# An antibody Fv against a Nocardioides cupin domain

The starting design was an antibody Fv that sat against the strands and adjoining loops of a cupin domain-containing protein from Nocardioides. All structures and outcomes described here were computed, and none was checked by experiment.

Target: MSAKEDGRVDLTRVAAELVGDLGNHASGRTARTIVHGSGLRTVVMALDTGRELADHKAPGPAVLQVLRGELELRWEGEVAVLREGELIPIPDAIHAVHAQTRCAFMLSVALPSA

Starting design: VH: EVQLQQPGPVLVKPGASVRMSCKASGYTFTSYIMNWVKQSHGKSLEWIGIITPYIGLIKYNQKFKGKATLTVDTSSSTAYMELNSLTSEDSAVYYCTRGLSKDSPSEAMEYWGQGTSVTVSS VL: DVVLTQTPLSLPVNIGDQASISCKSTKSLNFFGFGILLDWYLQKPGQSPQLLIYLASTRASGVPDRFSGSGSGTDFTLKISRVEAEDLGVYYCFQSLISPTFGSGTKLEIK

Structure prediction before any mutation:
């Protein structure tokens, strides 16, 4: 059974697929929504070296988890360097993500139910 | 070519249930999200919910929890919606829609069925 | 709870006019640095809605370049550079960030 019937996702494989597809996107960015839950959104994203997600505030409480490679989370003059296997709560501030290497990471955000 | 085939109009009595289908063709069914949308007569659109066939997740608009039930049959590439305990407020056209590719961050509804008109009358 | 307010509700035009439709959200629709979860749909008379613009400004496949979307955060605009007869109908904005909702609609019609 290639897809898991209980909704399980192989994040290692997703990360590898998204990184492997970066050369097919001029933006140097690829992404896949993993969870569309009521009150939770989870997206895996890959960035080519030196690319960034610029200057945005999270739409709710969120965490960033590095699946592959190395990146920086930057906010308000602060920098956190994150490597594979590390997770950080995203600050309630305008922030940016900058790829130090070709990387993949997961964003999970809590969103209000209507 | 992508097609979402929905049944024609149905007339039902208050208190009954109706189950409508959305037969997908022209693409890999499990690679895309499926939405359902309600349009009351001559009015704006309401999002009912999403079902993600490749991972089996379902998200409902809170307004439709308990009213609508979304399922899929991946062997026949068919999505279903059941509406229970019908009232005149449920009279509407109901669309199934296919989202963009699972490899896109956008959840925009790229393809729409023709819609099933449900009329609830006493 | 996100409310999308469209203005105007009715937009009478002559063929060949430029048209502009506004959609304002009660909350920002930016999703990190990746995009803006705001889409535009057209429903022509007697037809199902069709996607025009997604991620605020990206035209869907087959949509003519006379359609353009712009905006970020809470304020969004759909423009039609030269209205054609096939463009008449009701335009809806849609957000999928927080409990997906449609705007109230803007009817584009002949003067």
């Amino acid at each position: 059974m290639s897809a898991k019937e209980d909704g399980r996702v192989d994040l290692t494989r997703v990360a590898a697929e998204l990184v492997g597809d970066l050369g097919n996107h001029a933006s140097g960015r690829t992404a896949r929504t993993i969870v569309h839950g009521s009150g939770l959104r989870t997206v895996v994203m890959a960035l080519d070296t030196g690319r960034e997600l610029a200057d945005h505030k999270a739409p709710g409480p969120a965490v960033l988890q590095v699946l592959r490679g190395e990146l920086e989370l930057r906010w308000e003059g602060e920098v956190a360097v994150l490597r594979e296997g590390e997770l950080i709560p995203i600050p309630d501030a305008i922030h940016a993500v900058h790829a130090q290497t070709r990387c993949a990471f997961m964003l999970s955000v809590a969103l209000p139910s209507a | 070519e992508v097609q979402l085939q929905q049944p024609g109009p149905v007339l039902v009595k208050p208190g009954a249930s109706v189950r409508m289908s959305c037969k997908a063709s022209g693409y890999t069914f499990t690679s895309y999200i499926m939405n359902w949308v309600k349009q009351s007569h001559g009015k704006s659109l309401e999002w009912i919910g999403i079902i993600t066939p490749y991972i089996g997740l379902i998200k409902y608009n809170q307004k439709f929890k308990g009213k609508a039930t979304l399922t899929v049959d991946t062997s026949s590439s068919t999505a279903y919606m059941e509406l229970n305990s019908l009232t005149s407020e449920d009279s509407a056209v109901y669309y199934c829609t296919r989202g963009l590719s699972k490899d896109s961050p956008s959840e925009a509804m790229e393809y729409w069925g023709q819609g099933t008109s449900v009329t609830v009358s006493s | 709870d996100v409310v999308l307010t469209q203005t105007p509700l009715s937009l009478p035009v002559n063929i060949g006019d430029q048209a502009s439709i506004s959609c304002k959200s009660t909350k920002s629709l930016n999703f990190f640095g990746f995009g803006i979860l705001l889409d535009w749909y057209l429903q022509k008379p007697g037809q199902s809605p069709q996607l025009l613009i997604y991620l605020a400004s990206t035209r869907a496949s087959g949509v003519p370049d006379r359609f353009s979307g712009s905006g970020s955060g809470t304020d969004f605009t759909l423009k039609i550079s030269r209205v054609e007869a096939e463009d008449l109908g009701v335009y809806y904005c849609f957000q999928s960030l927080i409990s997906p909702t449609f705007g109230s609609g803007t009817k584009l019609e002949i003067k």

Numbering runs sequentially along each chain, and residues without a VH or VL label belong to the target.

In CDR-L1, VL Phe31, Phe32 and Phe34 covered a largely nonpolar patch including Val43, Met45, Pro59, Leu107 and Val109. CDR-H3 paired VH Asp103 with Arg32 and VH Glu107 with His36. CDR-H2 lay along Ile34 to Ser38, while CDR-L3 reached Arg41, Leu111 and Pro112. Each mutant was made from, and compared with, the baseline, meaning the best design up to that point.

## The light-chain loops and CDR-H2

VL F34I/L37F/S96R was predicted to weaken binding. In CDR-L1, VL Phe34 had rested on Ala31, Val43 and Met45, and VL Leu37 had grazed Arg41. VL Ser96, in CDR-L3, had made a backbone hydrogen bond to Arg41. The mutant had no reliable pose, but losing the aromatic ring or bringing a positive charge near Arg41 could have contributed.

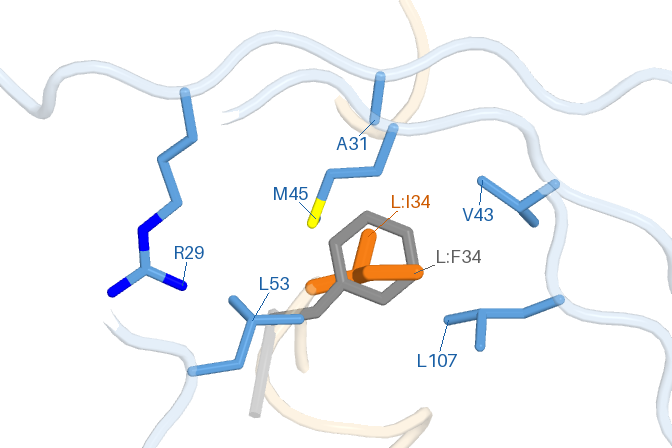
VL F34I among Ala31, Val43 and Met45, with the old side chain gray, the new one orange and target residues blue. In every panel, a dashed line is a polar contact in that particular model; the text follows the consensus of the predictions, so the two can differ.

With VH I55P and VL N30D/S96T/P100Y, the modelled interaction got stronger. VH Pro55 in CDR-H2 lay on Gly7, whereas isoleucine had touched Val9 and Ile34. VL Thr96 kept the backbone bond to Arg41, VL Tyr100 in CDR-L3 newly brushed that arginine, and VL Asp30 in CDR-L1 gave up marginal contacts. VL Phe31 also gained Met45, and VL Phe34 gained Arg29 and Thr30, suggesting that the aromatic loop had settled better. All four edits entered the baseline, with none separately credited.

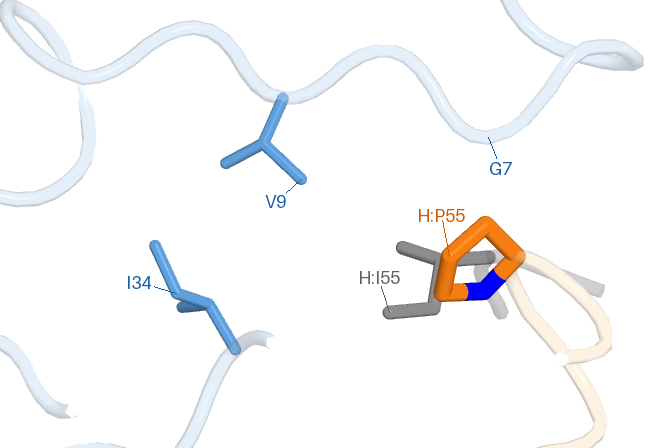
VH I55P beside Gly7, Val9 and Ile34.

Predicted affinity decreased for VH D103I with VL G33H/I98P, which could not be placed with confidence. The edits removed the salt bridge to Arg32, put proline at a CDR-L3 position skimming Pro112, and enlarged a CDR-L1 glycine whose backbone bonded to Arg29 and His56. Histidine may have crowded that turn, although its effect was not isolated.

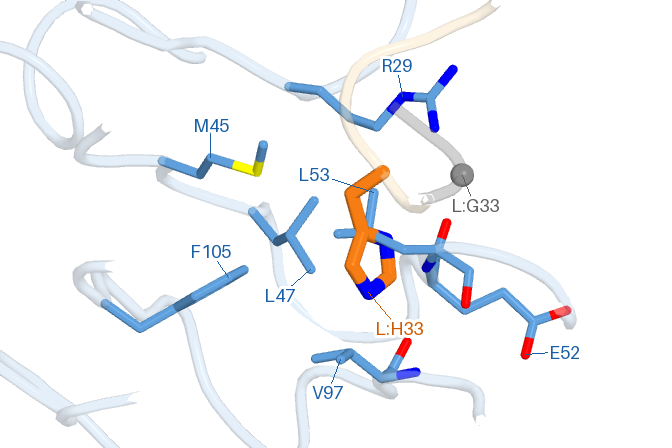
VL G33H near Arg29, Met45 and Leu53, with the mutant laid onto the earlier design's pose.

## CDR-H3 and the aromatic patch

VH K102I, in CDR-H3, gave a large predicted loss. The lysine had lain against Arg32 despite their like charges, yet replacing it left no dependable pose. Its long, flexible side chain or its charge may have mattered to the loop in ways this contact did not reveal.

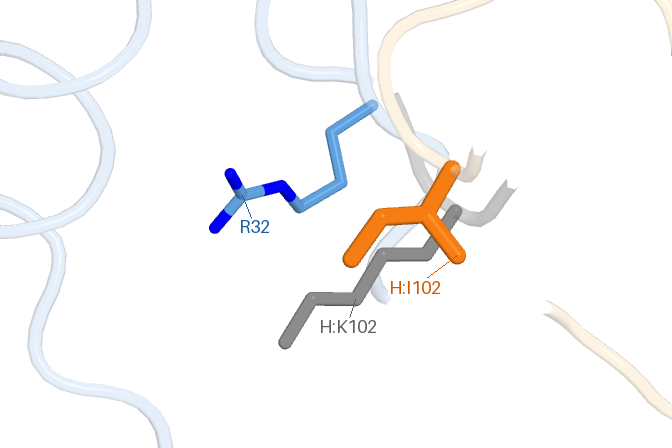
VH K102I next to Arg32.

VH K59L/E107N with VL F34E/L97V was expected to be a much weaker binder. VH Lys59 in CDR-H2 had touched His36, and VL Leu97 in CDR-L3 had touched Pro59. VH Glu107 had bonded to His36 and formed a salt bridge with Arg41, which neutral asparagine could not reproduce. Glutamate at VL 34 meanwhile put a charge where a ring had covered Met45 and Leu53. Either change was a plausible reason why no convincing complex emerged.

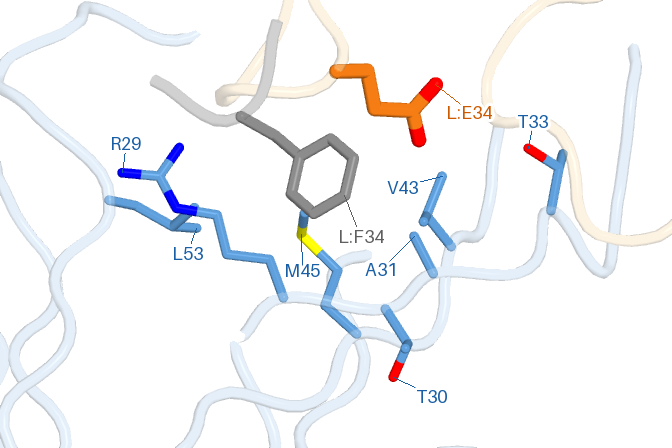
VL F34E among Ala31, Val43, Met45 and Leu53.

For VH Y54N/E107D with VL T96D/L97N, predicted affinity fell sharply and the pose became uncertain. VH Tyr54 in CDR-H2 had leaned on Lys4 and bonded to its backbone. The other edits shortened the acid facing His36 and Arg41, charged the CDR-L3 residue whose backbone held Arg41, and made the leucine on Pro59 polar. Their contributions could not be separated.

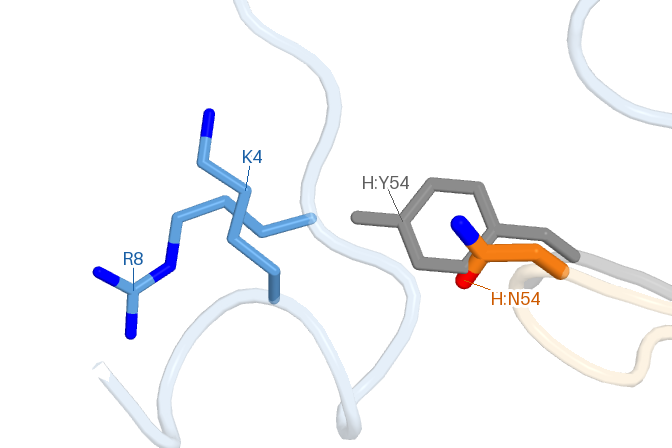
VH Y54N near Lys4 and Arg8, with the mutant superposed on the earlier design's pose.

The modelled interaction got weaker with VL F32L/F34I. VL Leu32 still reached Ala58, Pro59, Leu107 and Val109, but lost His56 and Ala62. VL Ile34 touched Val43 and Met45, abandoning Arg29 to Ala31 and Leu53. New contacts elsewhere, including a bond from VH Glu107 to Thr33, did not compensate. The patch seemed to need the breadth of aromatic rings as well as their hydrophobicity.

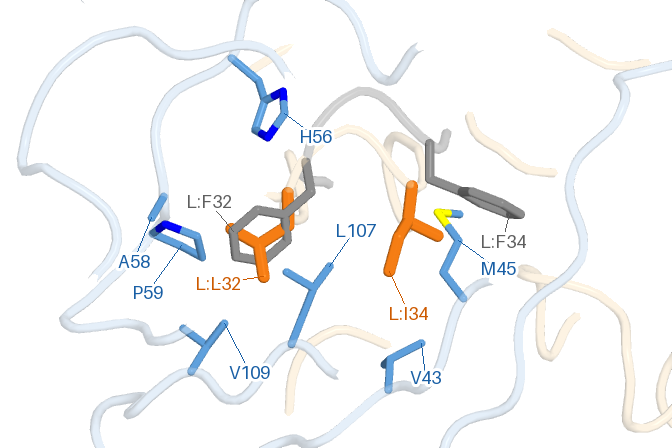
VL F32L/F34I against Val43, Met45, His56, Pro59 and Leu107.

VH K102M with VL L37I/Y100F was predicted to weaken binding greatly, and yielded no trustworthy pose. Both VL positions had only grazed Arg41. Methionine kept a long, flexible chain at the position beside Arg32, so the lysine's charge may have mattered, but the lost tyrosine hydroxyl or the branched isoleucine could also have been responsible.

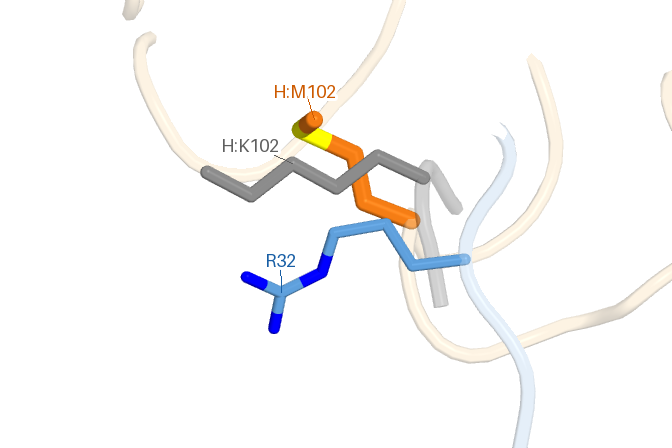
VH K102M beside Arg32.

On its own, VH E107D produced a predicted gain and joined the baseline. Aspartate kept both the hydrogen bond to His36 and the salt bridge with Arg41, while VH Lys102 gained a backbone bond to Arg32. The shorter acid may have drawn CDR-H3 closer. The earlier loss involving this edit therefore probably came from its companions or their combination.

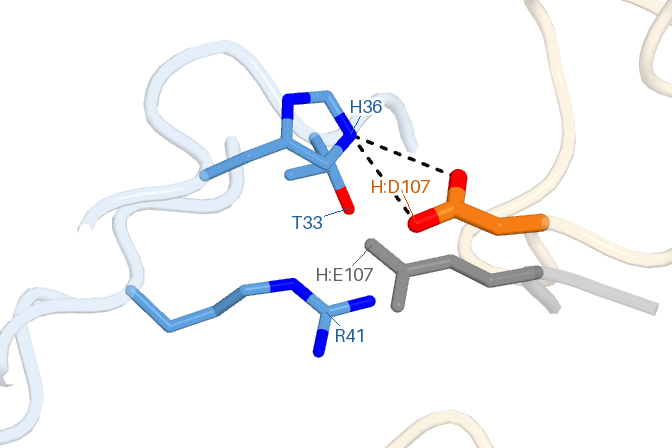
VH E107D with Thr33, His36 and Arg41.

A large predicted loss followed VL F32L/L97I/Y100F, whose placement was unresolved. VL Phe32 had spanned the pocket from Ala58 to Val109, VL Leu97 had rested on Leu111, and VL Tyr100 had brushed His36 and Arg41. F32L and Y100F had each appeared in a mutant with lower predicted affinity before, though neither was tested alone.

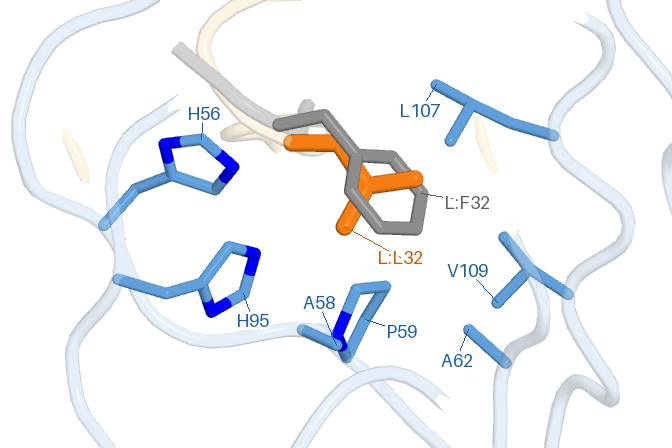
VL F32L among Ala58, Pro59, Ala62, Leu107 and Val109.

VH S104N decreased predicted affinity. This CDR-H3 serine had formed a backbone-to-backbone hydrogen bond with Ala31, which asparagine merely grazed. The bond from VH Lys102 to Arg32 and the contact of VH Asp103 with Asp21 also vanished. The larger side chain probably displaced the loop.

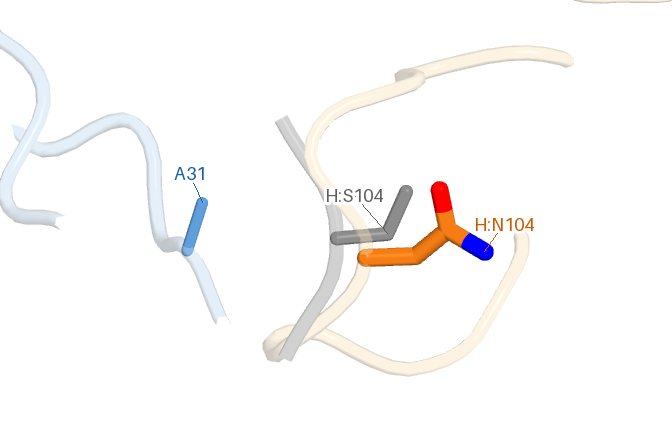
VH S104N next to Ala31.

## Around His36 and the edges of the site

VH L57D/S106G was predicted to strengthen binding. In CDR-H2, leucine had lain on Gly7, whereas aspartate settled against His36 and accepted a hydrogen bond from its backbone. VH Gly106 in CDR-H3 approached Arg41, and neighbouring VH Pro105 gained Val43, although VH Lys102 and Asp103 lost backbone bonds to the target. A new polar anchor and a more pliable loop may both have helped. The pair was carried forward.

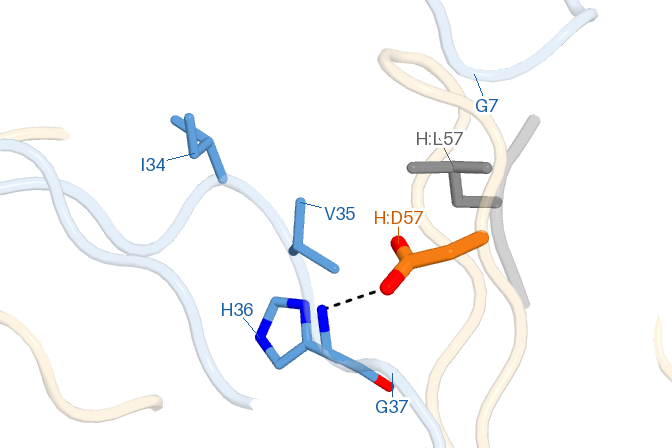
VH L57D near Gly7, Val35, His36 and Gly37.

VH S31D/I33H with VL I36N was expected to be a stronger binder and became the baseline. In CDR-H1, VH His33 packed against His36, which isoleucine had scarcely reached, and VH Asp31 came just within reach of the oppositely charged Arg32. VL position 36 in CDR-L1 made no steady contact before or after. Ring-to-ring packing was a plausible, but not isolated, source of the gain.

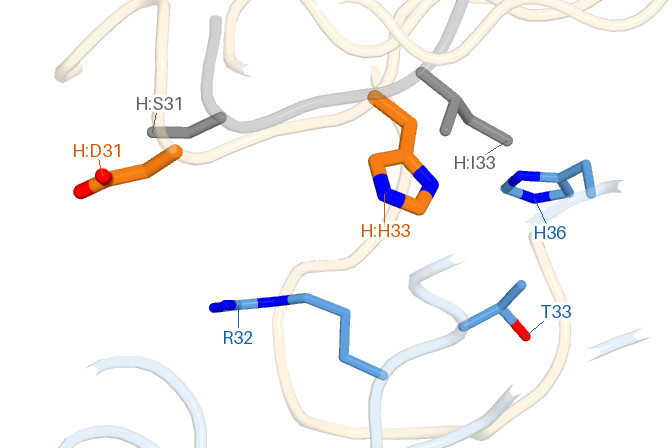
VH I33H and S31D near Arg32, Thr33 and His36.

VL S99N left predicted affinity essentially unchanged and was not kept. This CDR-L3 serine had bonded to the backbone of Ala114, while asparagine only brushed that residue. This peripheral bond apparently contributed little.

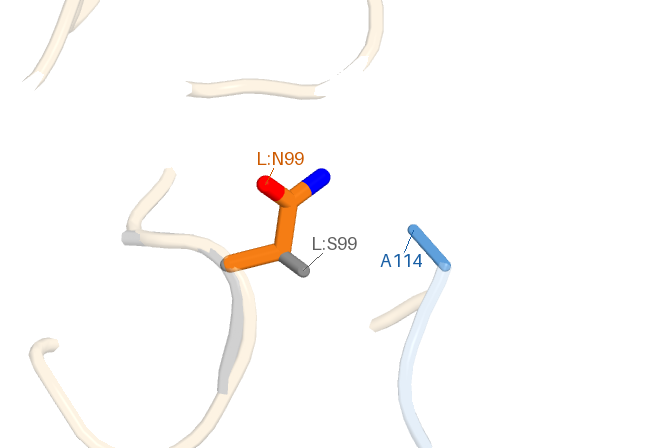
VL S99N beside Ala114.

VH H33I/D57L/G106S with VL Y100P, which restored four starting residues, made the modelled interaction much weaker. VH Ile33 barely reached His36, VH Leu57 lost the aspartate's bonds to it, and VH Ser106 left Arg41. VL Pro100 gave up the packing and hydrogen bond that tyrosine had by then formed with Arg41. CDR-H3 regained bonds to Ala31 and Arg32, but these apparently could not replace the grip on His36 and Arg41.

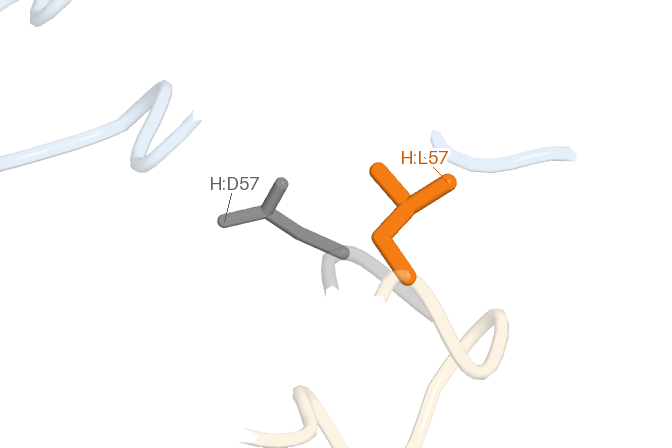
VH D57L, with the old binder laid onto the new pose and no target residue close enough to be drawn.

VH D103V/A108G with VL S99N made no appreciable difference to predicted binding, so the baseline stood. Valine rested on His25 as aspartate had, VH position 108 in CDR-H3 stayed clear of the target, and VL Asn99 traded a hydrogen bond for packing on Ala114. VH Asp103 was no longer paired with Arg32 in this baseline, which may explain why its charge seemed dispensable.

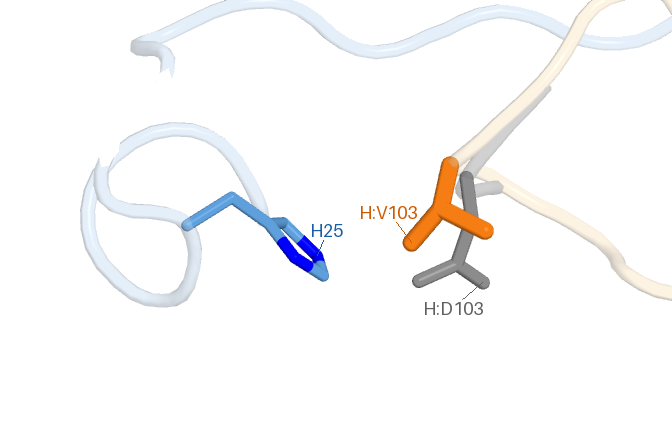
VH D103V against His25.

## The complete interface

The best design carried VH S31D/I33H/I55P/L57D/S106G/E107D and VL N30D/I36N/S96T/P100Y. It had a confidently modelled interface and was expected to bind far more strongly than the starting Fv.

Final design: VH: EVQLQQPGPVLVKPGASVRMSCKASGYTFTDYHMNWVKQSHGKSLEWIGIITPYPGDIKYNQKFKGKATLTVDTSSSTAYMELNSLTSEDSAVYYCTRGLSKDSPGDAMEYWGQGTSVTVSS VL: DVVLTQTPLSLPVNIGDQASISCKSTKSLDFFGFGNLLDWYLQKPGQSPQLLIYLASTRASGVPDRFSGSGSGTDFTLKISRVEAEDLGVYYCFQTLISYTFGSGTKLEIK

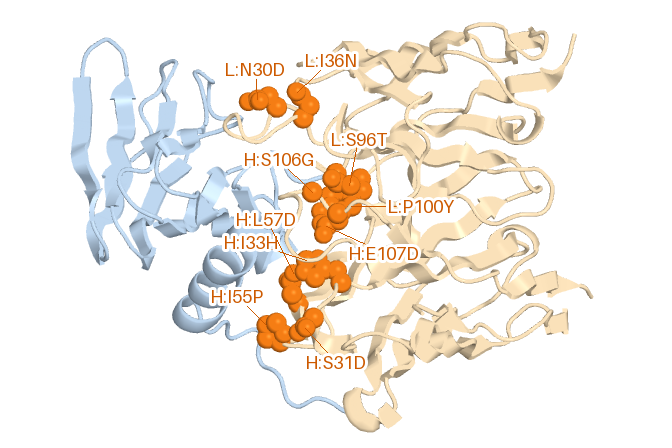
The final complex, with the target pale blue, the binder pale orange and side chains that differ from the start as orange spheres.

The predictions favored aromatic rings at VL 32 and 34, alongside the untested VL Phe31, over the nonpolar patch around Met45, Pro59 and Leu107. At His36 and Arg41 they favored polar partners, most clearly aspartate at VH 107. Aspartate at VH 57, histidine at VH 33, glycine at VH 106 and tyrosine at VL 100 were supported as a group. CDR-H3 fared best with lysine at VH 102 and a small serine at VH 104.

The changes to avoid were aliphatic or charged replacements for the CDR-L1 rings, a hydrophobic residue at VH 102, added bulk at VH 104 and, less certainly, bulk at VL 33 or loss of the VL Tyr100 hydroxyl. In the final pose, VL 99, VH 103 and VH 108 appeared tolerant of the substitutions tried.